# Nanobody substitutions at the surface of a RelE/ParE family toxin

The binder covers a largely helical surface of a type II toxin-antitoxin system RelE/ParE family toxin from Sphingobacteriaceae. Aromatic and aliphatic side chains lie there among acidic residues and lysines, beside a short stretch of strand. All structures and binding effects described here are computed, not measured.

Target sequence: MAQRLIISSAAFDDFDRIIAFNNNRNHSEIYSKKIIKGLFDRFKKLAQNPRLGLRTSQANIYLLIWTDFYIYYKYTDQHSDIIIINVFHQKENI

Starting binder, a 117-residue nanobody (VHH): QVQLVESGGGLVQSGDSLRLSCTASGRTIITLTLGWYRQAPGKRRELVADIDPLIYTNYADSVKGRFTISRDNTKDTVYLQMNSLKPEDTAVYYCNARRLSRGEDYWGKGTQVTVSS

Structure prediction before any mutation:
Amino acid sequence: MAQRLIISSAAFDDFDRIIAFNNNRNHSEIYSKKIIKGLFDRFKKLAQNPRLGLRTSQANIYLLIWTDFYIYYKYTDQHSDIIIINVFHQKENI
Amino acid sequence: QVQLVESGGGLVQSGDSLRLSCTASGRTIITLTLGWYRQAPGKRRELVADIDPLIYTNYADSVKGRFTISRDNTKDTVYLQMNSLKPEDTAVYYCNARRLSRGEDYWGKGTQVTVSS
Repeated sequence: MAQRLIISSAAFDDFDRIIAFNNNRNHSEIYSKKIIKGLFDRFKKLAQNPRLGLRTSQANIYLLIWTDFYIYYKYTDQHSDIIIINVFHQKENI
Repeated sequence: QVQLVESGGGLVQSGDSLRLSCTASGRTIITLTLGWYRQAPGKRRELVADIDPLIYTNYADSVKGRFTISRDNTKDTVYLQMNSLKPEDTAVYYCNARRLSRGEDYWGKGTQVTVSS
């Protein structure tokens, strides 16, 4: 049972970047709003089932892949919070 | 620059309903926490309701069960549905949009709501 969903400041910065990129490319906010809604829906599912993601090489850091987005989050059984650390599009850092 | 514009205020009788709207321009609201605050004459501004990007809501005890906050991210608009209005709900109602971790804290100019007995 997930106890609390926390979105980090870094993850909110990632959302702003994703929004700006897609708004500029598409000349519209329609697609970026759909992306963010989809991400938030996935975060809520992580709160229901924190072990949905793949383990990473870093302790307590997990990766959930949704469409072309990589969602990094932190979870431990002891602290019960799900912390969204970062979200990246698969083409970022190329 | 972000602007918040409230509408829907007015003079009503006790027991009536009003719906306030607040529309943002200059920035999408989808990553902001949105809120309604009110200030009656001689009182401090108080939180009425807020709604975060994950759609979690908080309400002042004095309005629970009577007021409903909602957001429409496609229109960059936040609403306050006010039912069963009482004279003590008389105040200037202010729209707020914030993300304090980034120093964002935007306020509207307010809309007057007056409830006569």

Numbering runs sequentially along each chain and follows no antibody scheme. Every substitution is in the binder. Each variant is compared with its parent, the best design so far, and its substitutions are carried forward only where stated.

## 1. T28D and L54K

T28 in CDR1 rests against target I19, while L54 in CDR2 contacts target L5, I7, F40 and K44. Introducing T28D and L54K is predicted to impair binding. The variant has no reliable pose. Both substitutions bring charge to nonpolar contacts, so either could be responsible.

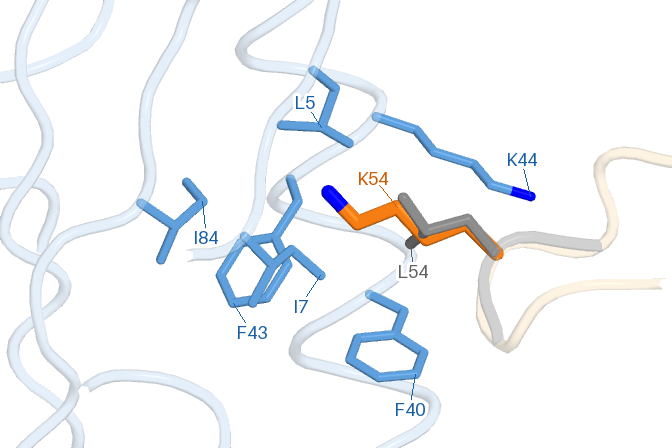
L54K near target L5, I7, F40 and K44, with the variant laid onto the earlier design's pose (old side chain gray, new one orange, target residues blue). Dashes in these pictures mark polar contacts in a single prediction; a bond that most other predictions lack is treated as absent in the text.

## 2. T28V and T31S

T28 touches target I19, and T31, also in CDR1, lies against target F12 and F15. Compared with the parent, T28V with T31S is predicted to reduce affinity. No dependable binding geometry emerges. Serine lacks threonine's methyl group, which may weaken packing on the rings, though valine's effect cannot be separated.

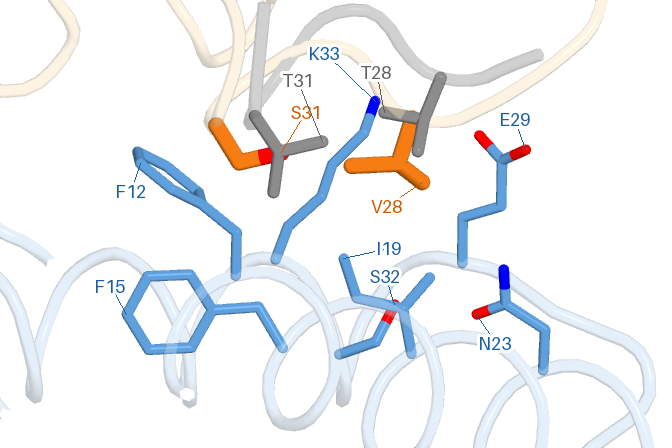
T28V and T31S beside target F12, F15 and I19.

## 3. I55Y and S101N

I55 in CDR2 only grazes target K44, as S101 in CDR3 does target S9. I55Y and S101N make the binder a worse partner in the model. Its placement becomes uncertain, and such marginal original contacts do not explain the loss.

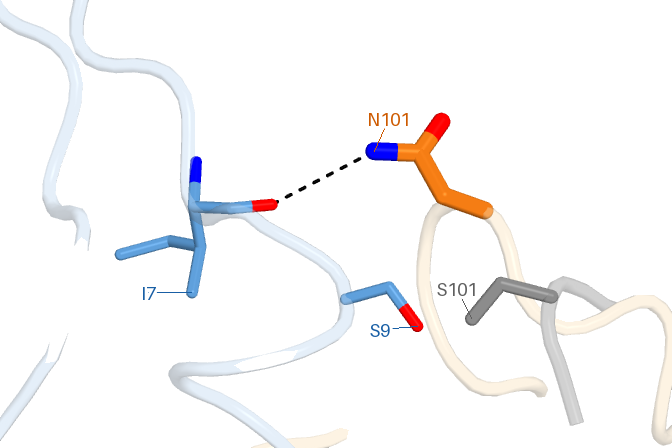
S101N near target I7 and S9.

## 4. P53K and R102H

P53 in CDR2 sits on target F12 and F40, and R102 in CDR3 forms salt bridges with target D13 and D16. Together, P53K and R102H impair predicted binding. The complex is not confidently modelled. Lysine may be poorly accommodated beside the rings, and the shorter, mostly neutral histidine is an unlikely replacement for arginine in salt bridges.

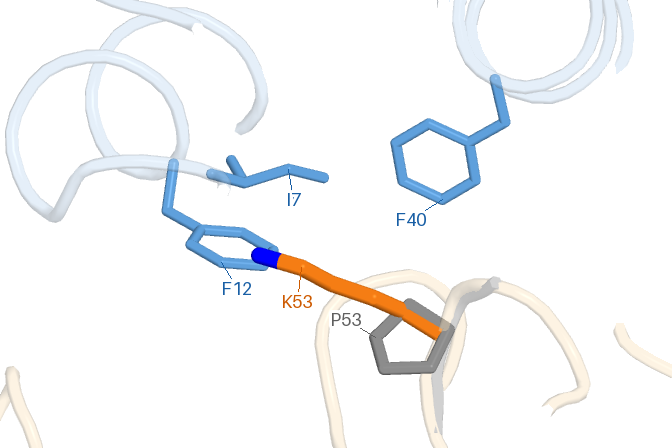
P53K near target I7, F12 and F40, with the variant laid onto the earlier design's pose.

## 5. I30V and L100K

I30 in CDR1 packs against target K33 and I36, whereas L100 in CDR3 has no persistent contact. I30V with L100K is predicted to enhance affinity, and this variant becomes the parent. V30 keeps the same partners, and K100 stays off the target. Binder T28 gains a backbone hydrogen bond with target E29, while binder R27 loses its salt bridge to target D16. These shifts do not identify which substitution helps.

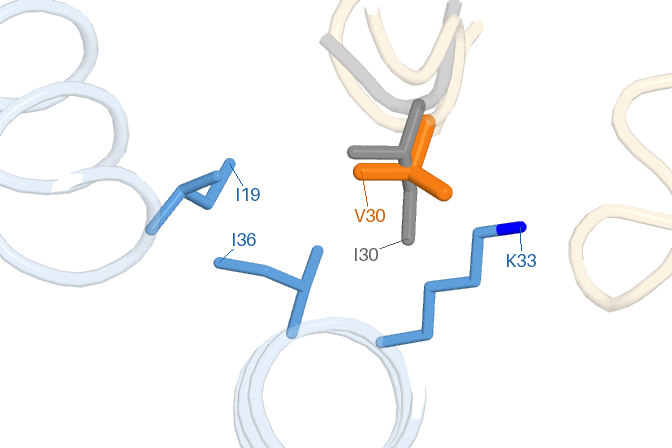
I30V beside target I19, K33 and I36.

## 6. T28P and T31F

T28 now engages target I19 and E29, and T31 still meets target F12 and F15. T28P and T31F make computed binding far worse, leaving no trustworthy pose. Proline constrains the loop and lacks a backbone NH, while phenylalanine may be too bulky for the space threonine fills.

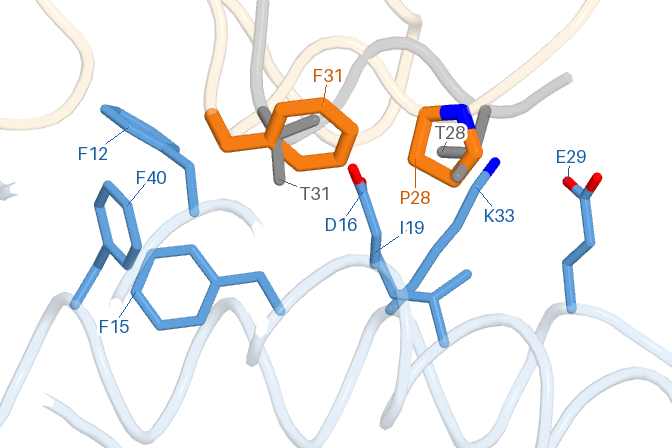
T28P and T31F near target F12, F15, I19 and E29.

## 7. T28Q

T28 touches target I19 and makes a backbone hydrogen bond with target E29. On its own, T28Q has essentially no effect on predicted binding, and the parent is retained. Glutamine contacts target I19, E29 and K33 and hydrogen-bonds to target S32. Binder R27 and R99 also gain polar contacts, but binder V30, P53 and N73 each lose an interaction, so gains and losses may cancel.

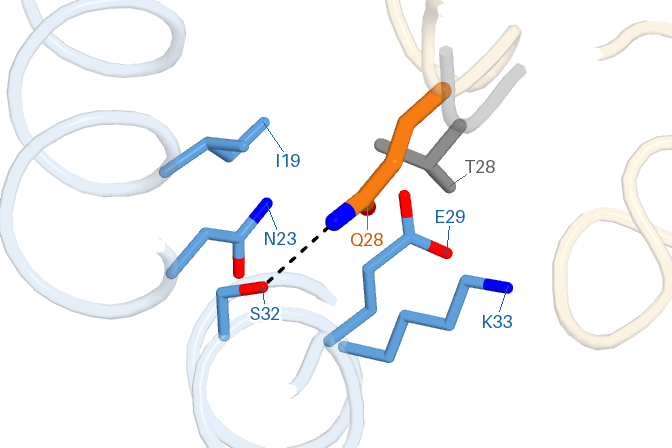
T28Q among target I19, E29, S32 and K33.

## 8. L54D and S101E

L54 covers target L5, I7 and F40, while S101 brushes target S9. L54D with S101E is predicted to reduce affinity sharply. The model finds no convincing arrangement. Burying aspartate on a hydrophobic patch is probably costly, and glutamate could be repelled by the acidic target helix near CDR3.

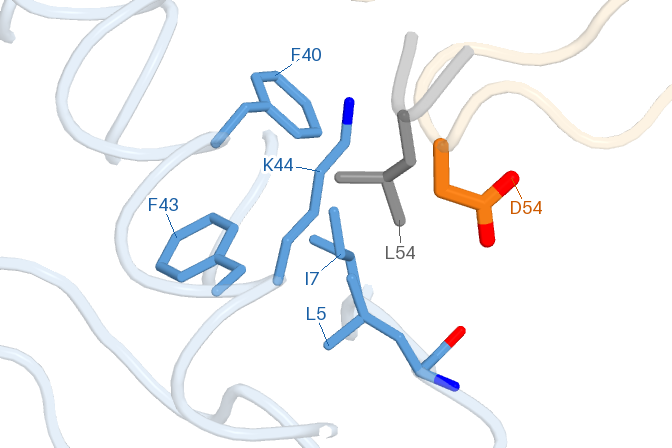
L54D near target L5, I7, F40 and K44.

## 9. V30N

V30 lies against target K33 and I36. V30N makes the binder far weaker in the prediction, and its pose is unresolved. This isolated change suggests that a polar amide cannot replace nonpolar packing against isoleucine and the hydrocarbon stem of lysine.

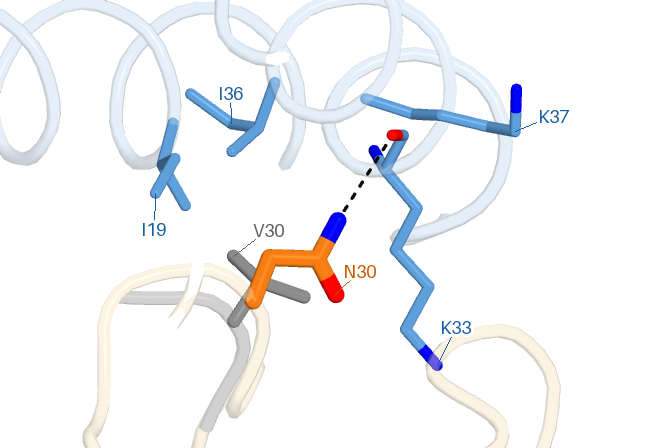
V30N near target K33, I36 and K37.

## 10. P53V

In the current parent, P53 contacts target F40. Introducing P53V improves predicted binding, and the substitution is carried forward. Valine reaches both target F12 and F40. Its small, branched side chain probably fits these rings better, and removing proline may also relax the loop.

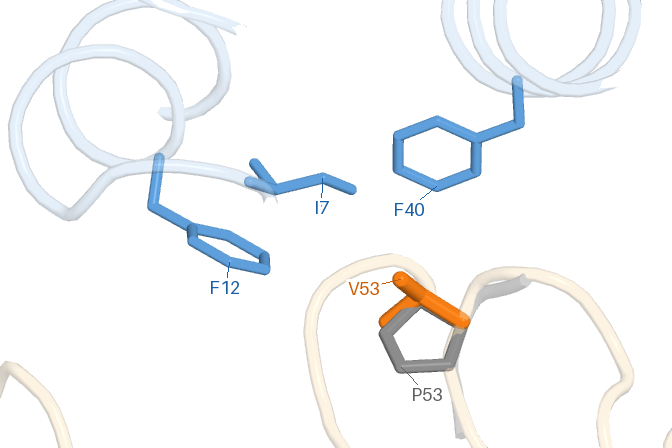
P53V beside target I7, F12 and F40.

## 11. I55E

I55 makes only glancing contact with target K44. Relative to the parent, I55E is predicted to enhance affinity, and it is kept. Glutamate also scarcely touches that lysine, while binder R99 gains a salt bridge with target D13. Attraction to K44 is plausible, but no salt bridge to it appears, so the explanation is tentative.

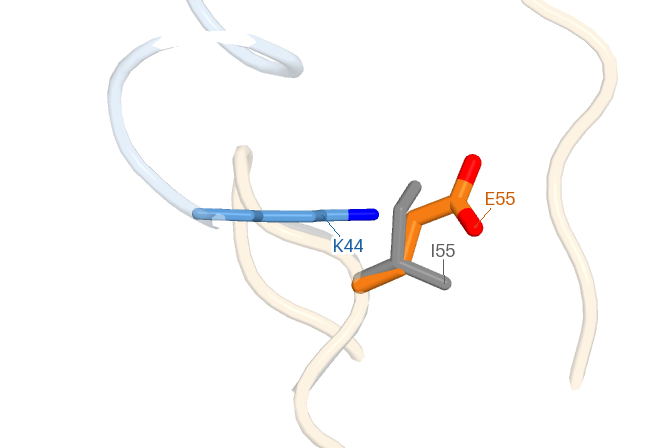
I55E near target K44.

## 12. V30I and L32Y

V30 contacts target K33 and I36, whereas binder L32 in CDR1 makes no lasting contact. V30I and L32Y make the binder better in the model, and both enter the parent. The restored isoleucine keeps the same partners, and Y32 does not engage the target. Binder T31 gains target F40, L54 gains target K44, and S101 hydrogen-bonds to the backbone of target I7. Binder V53, L54 and R99 lose target F12, I7 and D13, respectively. The loops may settle differently, but neither substitution can be credited alone.

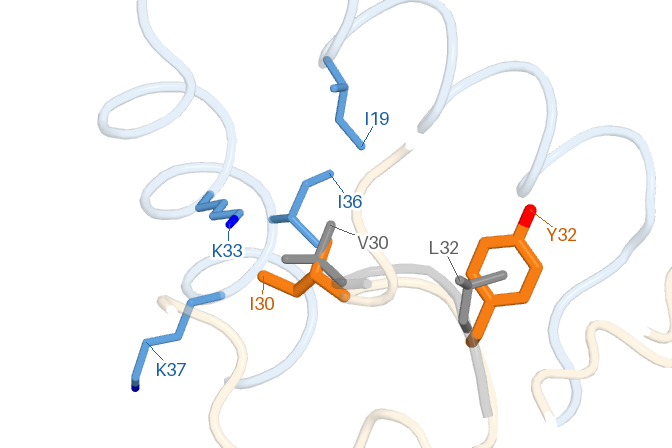
V30I and L32Y, with target I19, K33, I36 and K37.

## 13. I30Y and T31I

I30 rests on target K33 and I36, and T31 on target F12, F15 and F40. Introducing I30Y and T31I severely impairs predicted binding. Y30 adds a hydrogen bond to the backbone of target K33, and I31 trades target F40 for I19. Binder S101 loses its hold on target I7, S8 and S9, suggesting that extra bulk in CDR1 displaces CDR3.

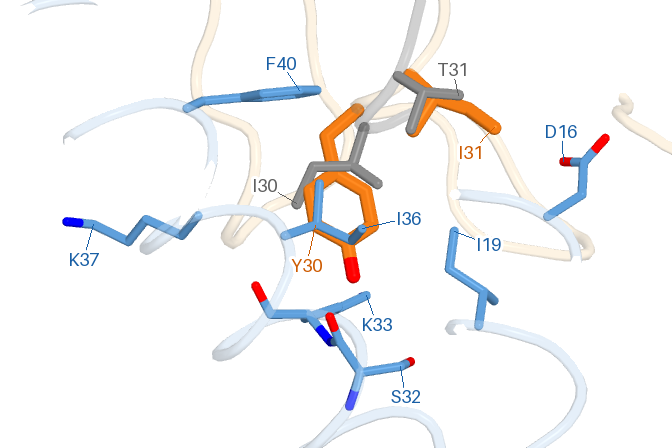
I30Y and T31I near target I19, K33, I36 and F40.

## 14. R99I and R102I

Both CDR3 arginines lie against target F12. R99 forms a salt bridge with target D16, while R102 forms one with target D13 and hydrogen-bonds to target S9. R99I with R102I is predicted to reduce affinity greatly. I99 retains packing on F12 and I102 on S9, but the salt bridges vanish, as do binder S101's contacts with target I7, S8 and S9. Nonpolar packing alone appears insufficient on this acidic helix.

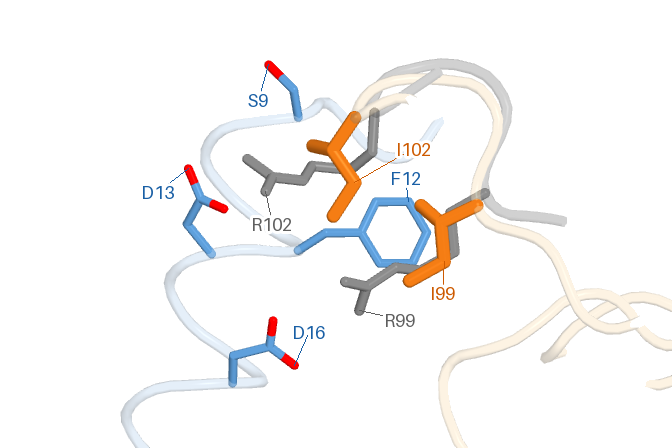
R99I and R102I facing target S9, F12, D13 and D16.

## 15. L54Y and S101N

L54 contacts target L5, F40, F43 and K44. S101 touches target S8 and hydrogen-bonds to the backbone of target I7 and S9. L54Y and S101N make modelled binding worse. Tyrosine loses L5, and asparagine keeps only the bond to I7, although binder R102 gains one to the S9 backbone. Either larger side chain may fit less closely.

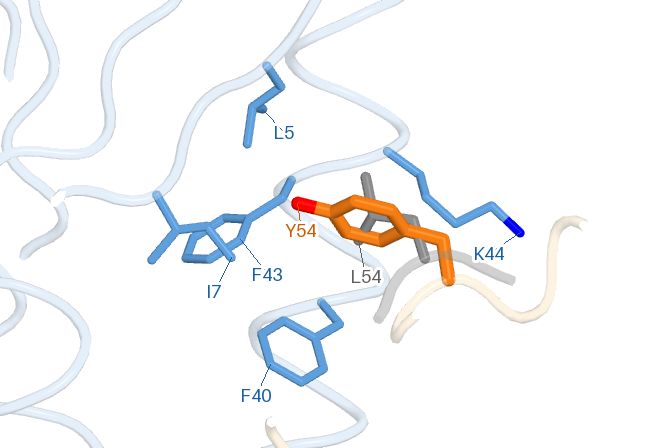
L54Y near target L5, F40, F43 and K44.

## 16. T31S and S101H

T31 meets target F12, F15 and F40, and S101 lies along target I7, S8 and S9. Together, T31S and S101H strongly impair predicted binding. S31 retains only F12. H101 hydrogen-bonds to target S9 and D13 and packs against S9 and F12, where binder R102 loses its packing. Histidine may therefore compete with its neighbor, while serine underfills the aromatic site.

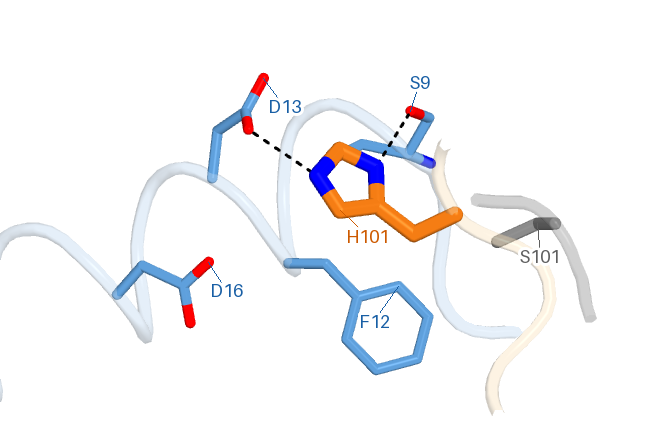
T31S with S101H, shown at S101H near target S9, F12, D13 and D16, with the old binder laid onto the new pose.

## 17. I30F and L54R

I30 touches target K33 and I36, while L54 spans target L5, F40, F43 and K44. I30F with L54R is predicted to lower affinity substantially. F30 additionally reaches target I19 and S32, but R54 loses F43 and K44. Binder T31 loses target F40, and binder framework residue D76 loses its salt bridge to target K33. The ring may shift CDR1, and arginine may be repelled by K44.

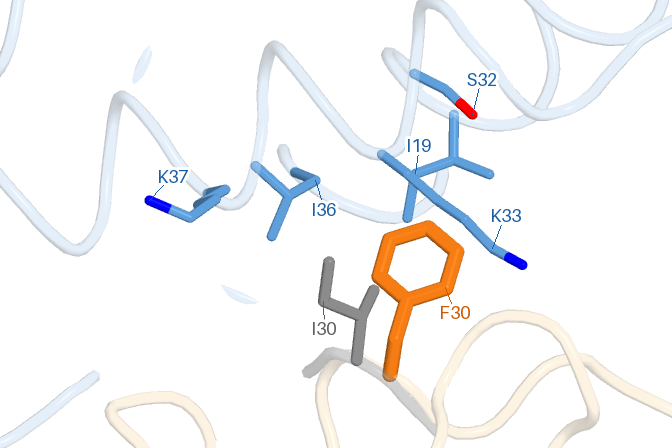
I30F among target I19, S32, K33 and I36.

## 18. R98L

R98 in CDR3 has no consistent contact with the target. R98L makes the binder worse in the prediction. Leucine is likewise unengaged. Binder R102 gains a salt bridge with target D16, but binder T31 loses target F40, and S101 loses target I7 and S8. The effect appears indirect, perhaps through loop shape or overall charge.

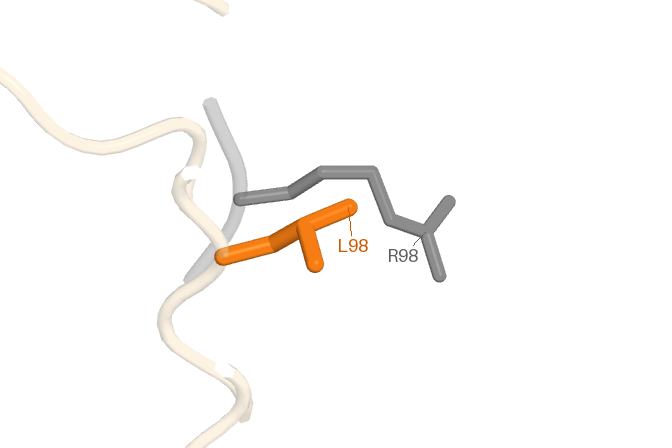
R98L, with no target residue close enough to be drawn.

## 19. T31V and R102T

T31 lies against target F12, F15 and F40, and R102 engages target S9, F12 and D13. Introducing T31V and R102T greatly impairs predicted binding. V31 loses F40, and T102 makes no stable contact. Binder V53 regains target F12 and L54 trades target K44 for I7, while binder S101 loses target I7 and S8. Loss of arginine's reach and charge is a likely cause, although valine may contribute.

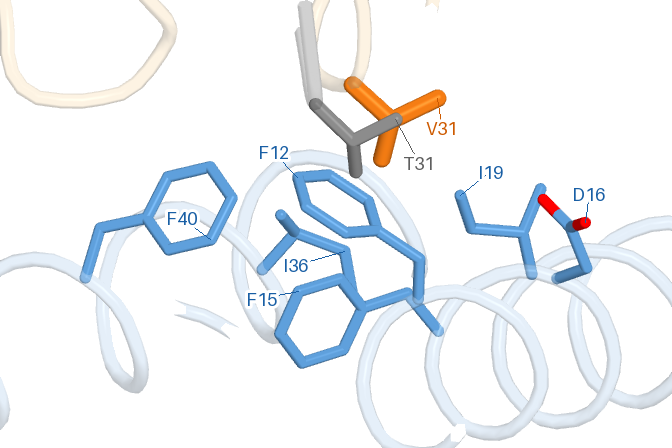
T31V near target F12, F15, I36 and F40.

## What the target favors

The best design is variant 12, which differs from the start by L32Y, P53V, I55E and L100K. It has a confidently modelled interface and is predicted to bind far better than the starting nanobody.

Final sequence: QVQLVESGGGLVQSGDSLRLSCTASGRTIITYTLGWYRQAPGKRRELVADIDVLEYTNYADSVKGRFTISRDNTKDTVYLQMNSLKPEDTAVYYCNARRKSRGEDYWGKGTQVTVSS

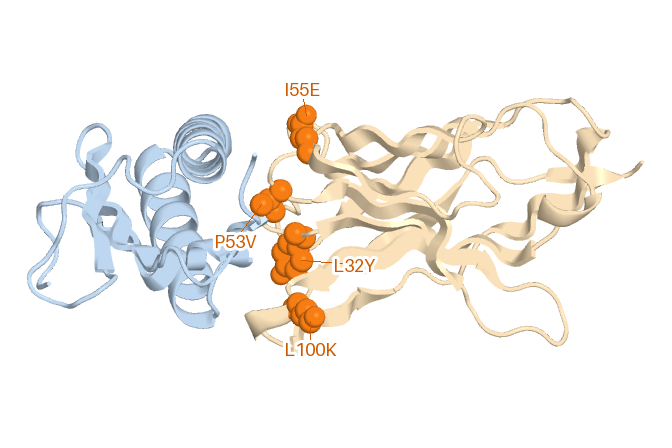
The final complex, with the target in pale blue, the binder in pale orange and side chains that differ from the start as orange spheres.

The predictions favor compact side chains on the target's hydrophobic surface. Binder position 30 suits isoleucine or valine against target K33 and I36, and position 31 suits threonine against target F12, F15 and F40. Valine at binder position 53 meets target F40, and leucine at 54 covers target L5, F40, F43 and K44. Binder position 28, beside target I19, accepts threonine or glutamine.

Around this core, the predictions favor binder R99 and R102 opposite target D16 and D13, and the small S101 along the backbone of target I7 and S9. Framework residues N73 and D76 hold target K33. Glutamate at binder position 55 and arginine at 98 are preferred despite little or no direct contact.

The changes to avoid, according to these models, are a polar amide at binder position 30, charge at 53 or 54, aromatic bulk at 30 or 31, larger side chains at 101, and removal of the CDR3 arginines. Apart from V30N and R98L, these cautions rest on paired substitutions, so the contribution of each position remains uncertain.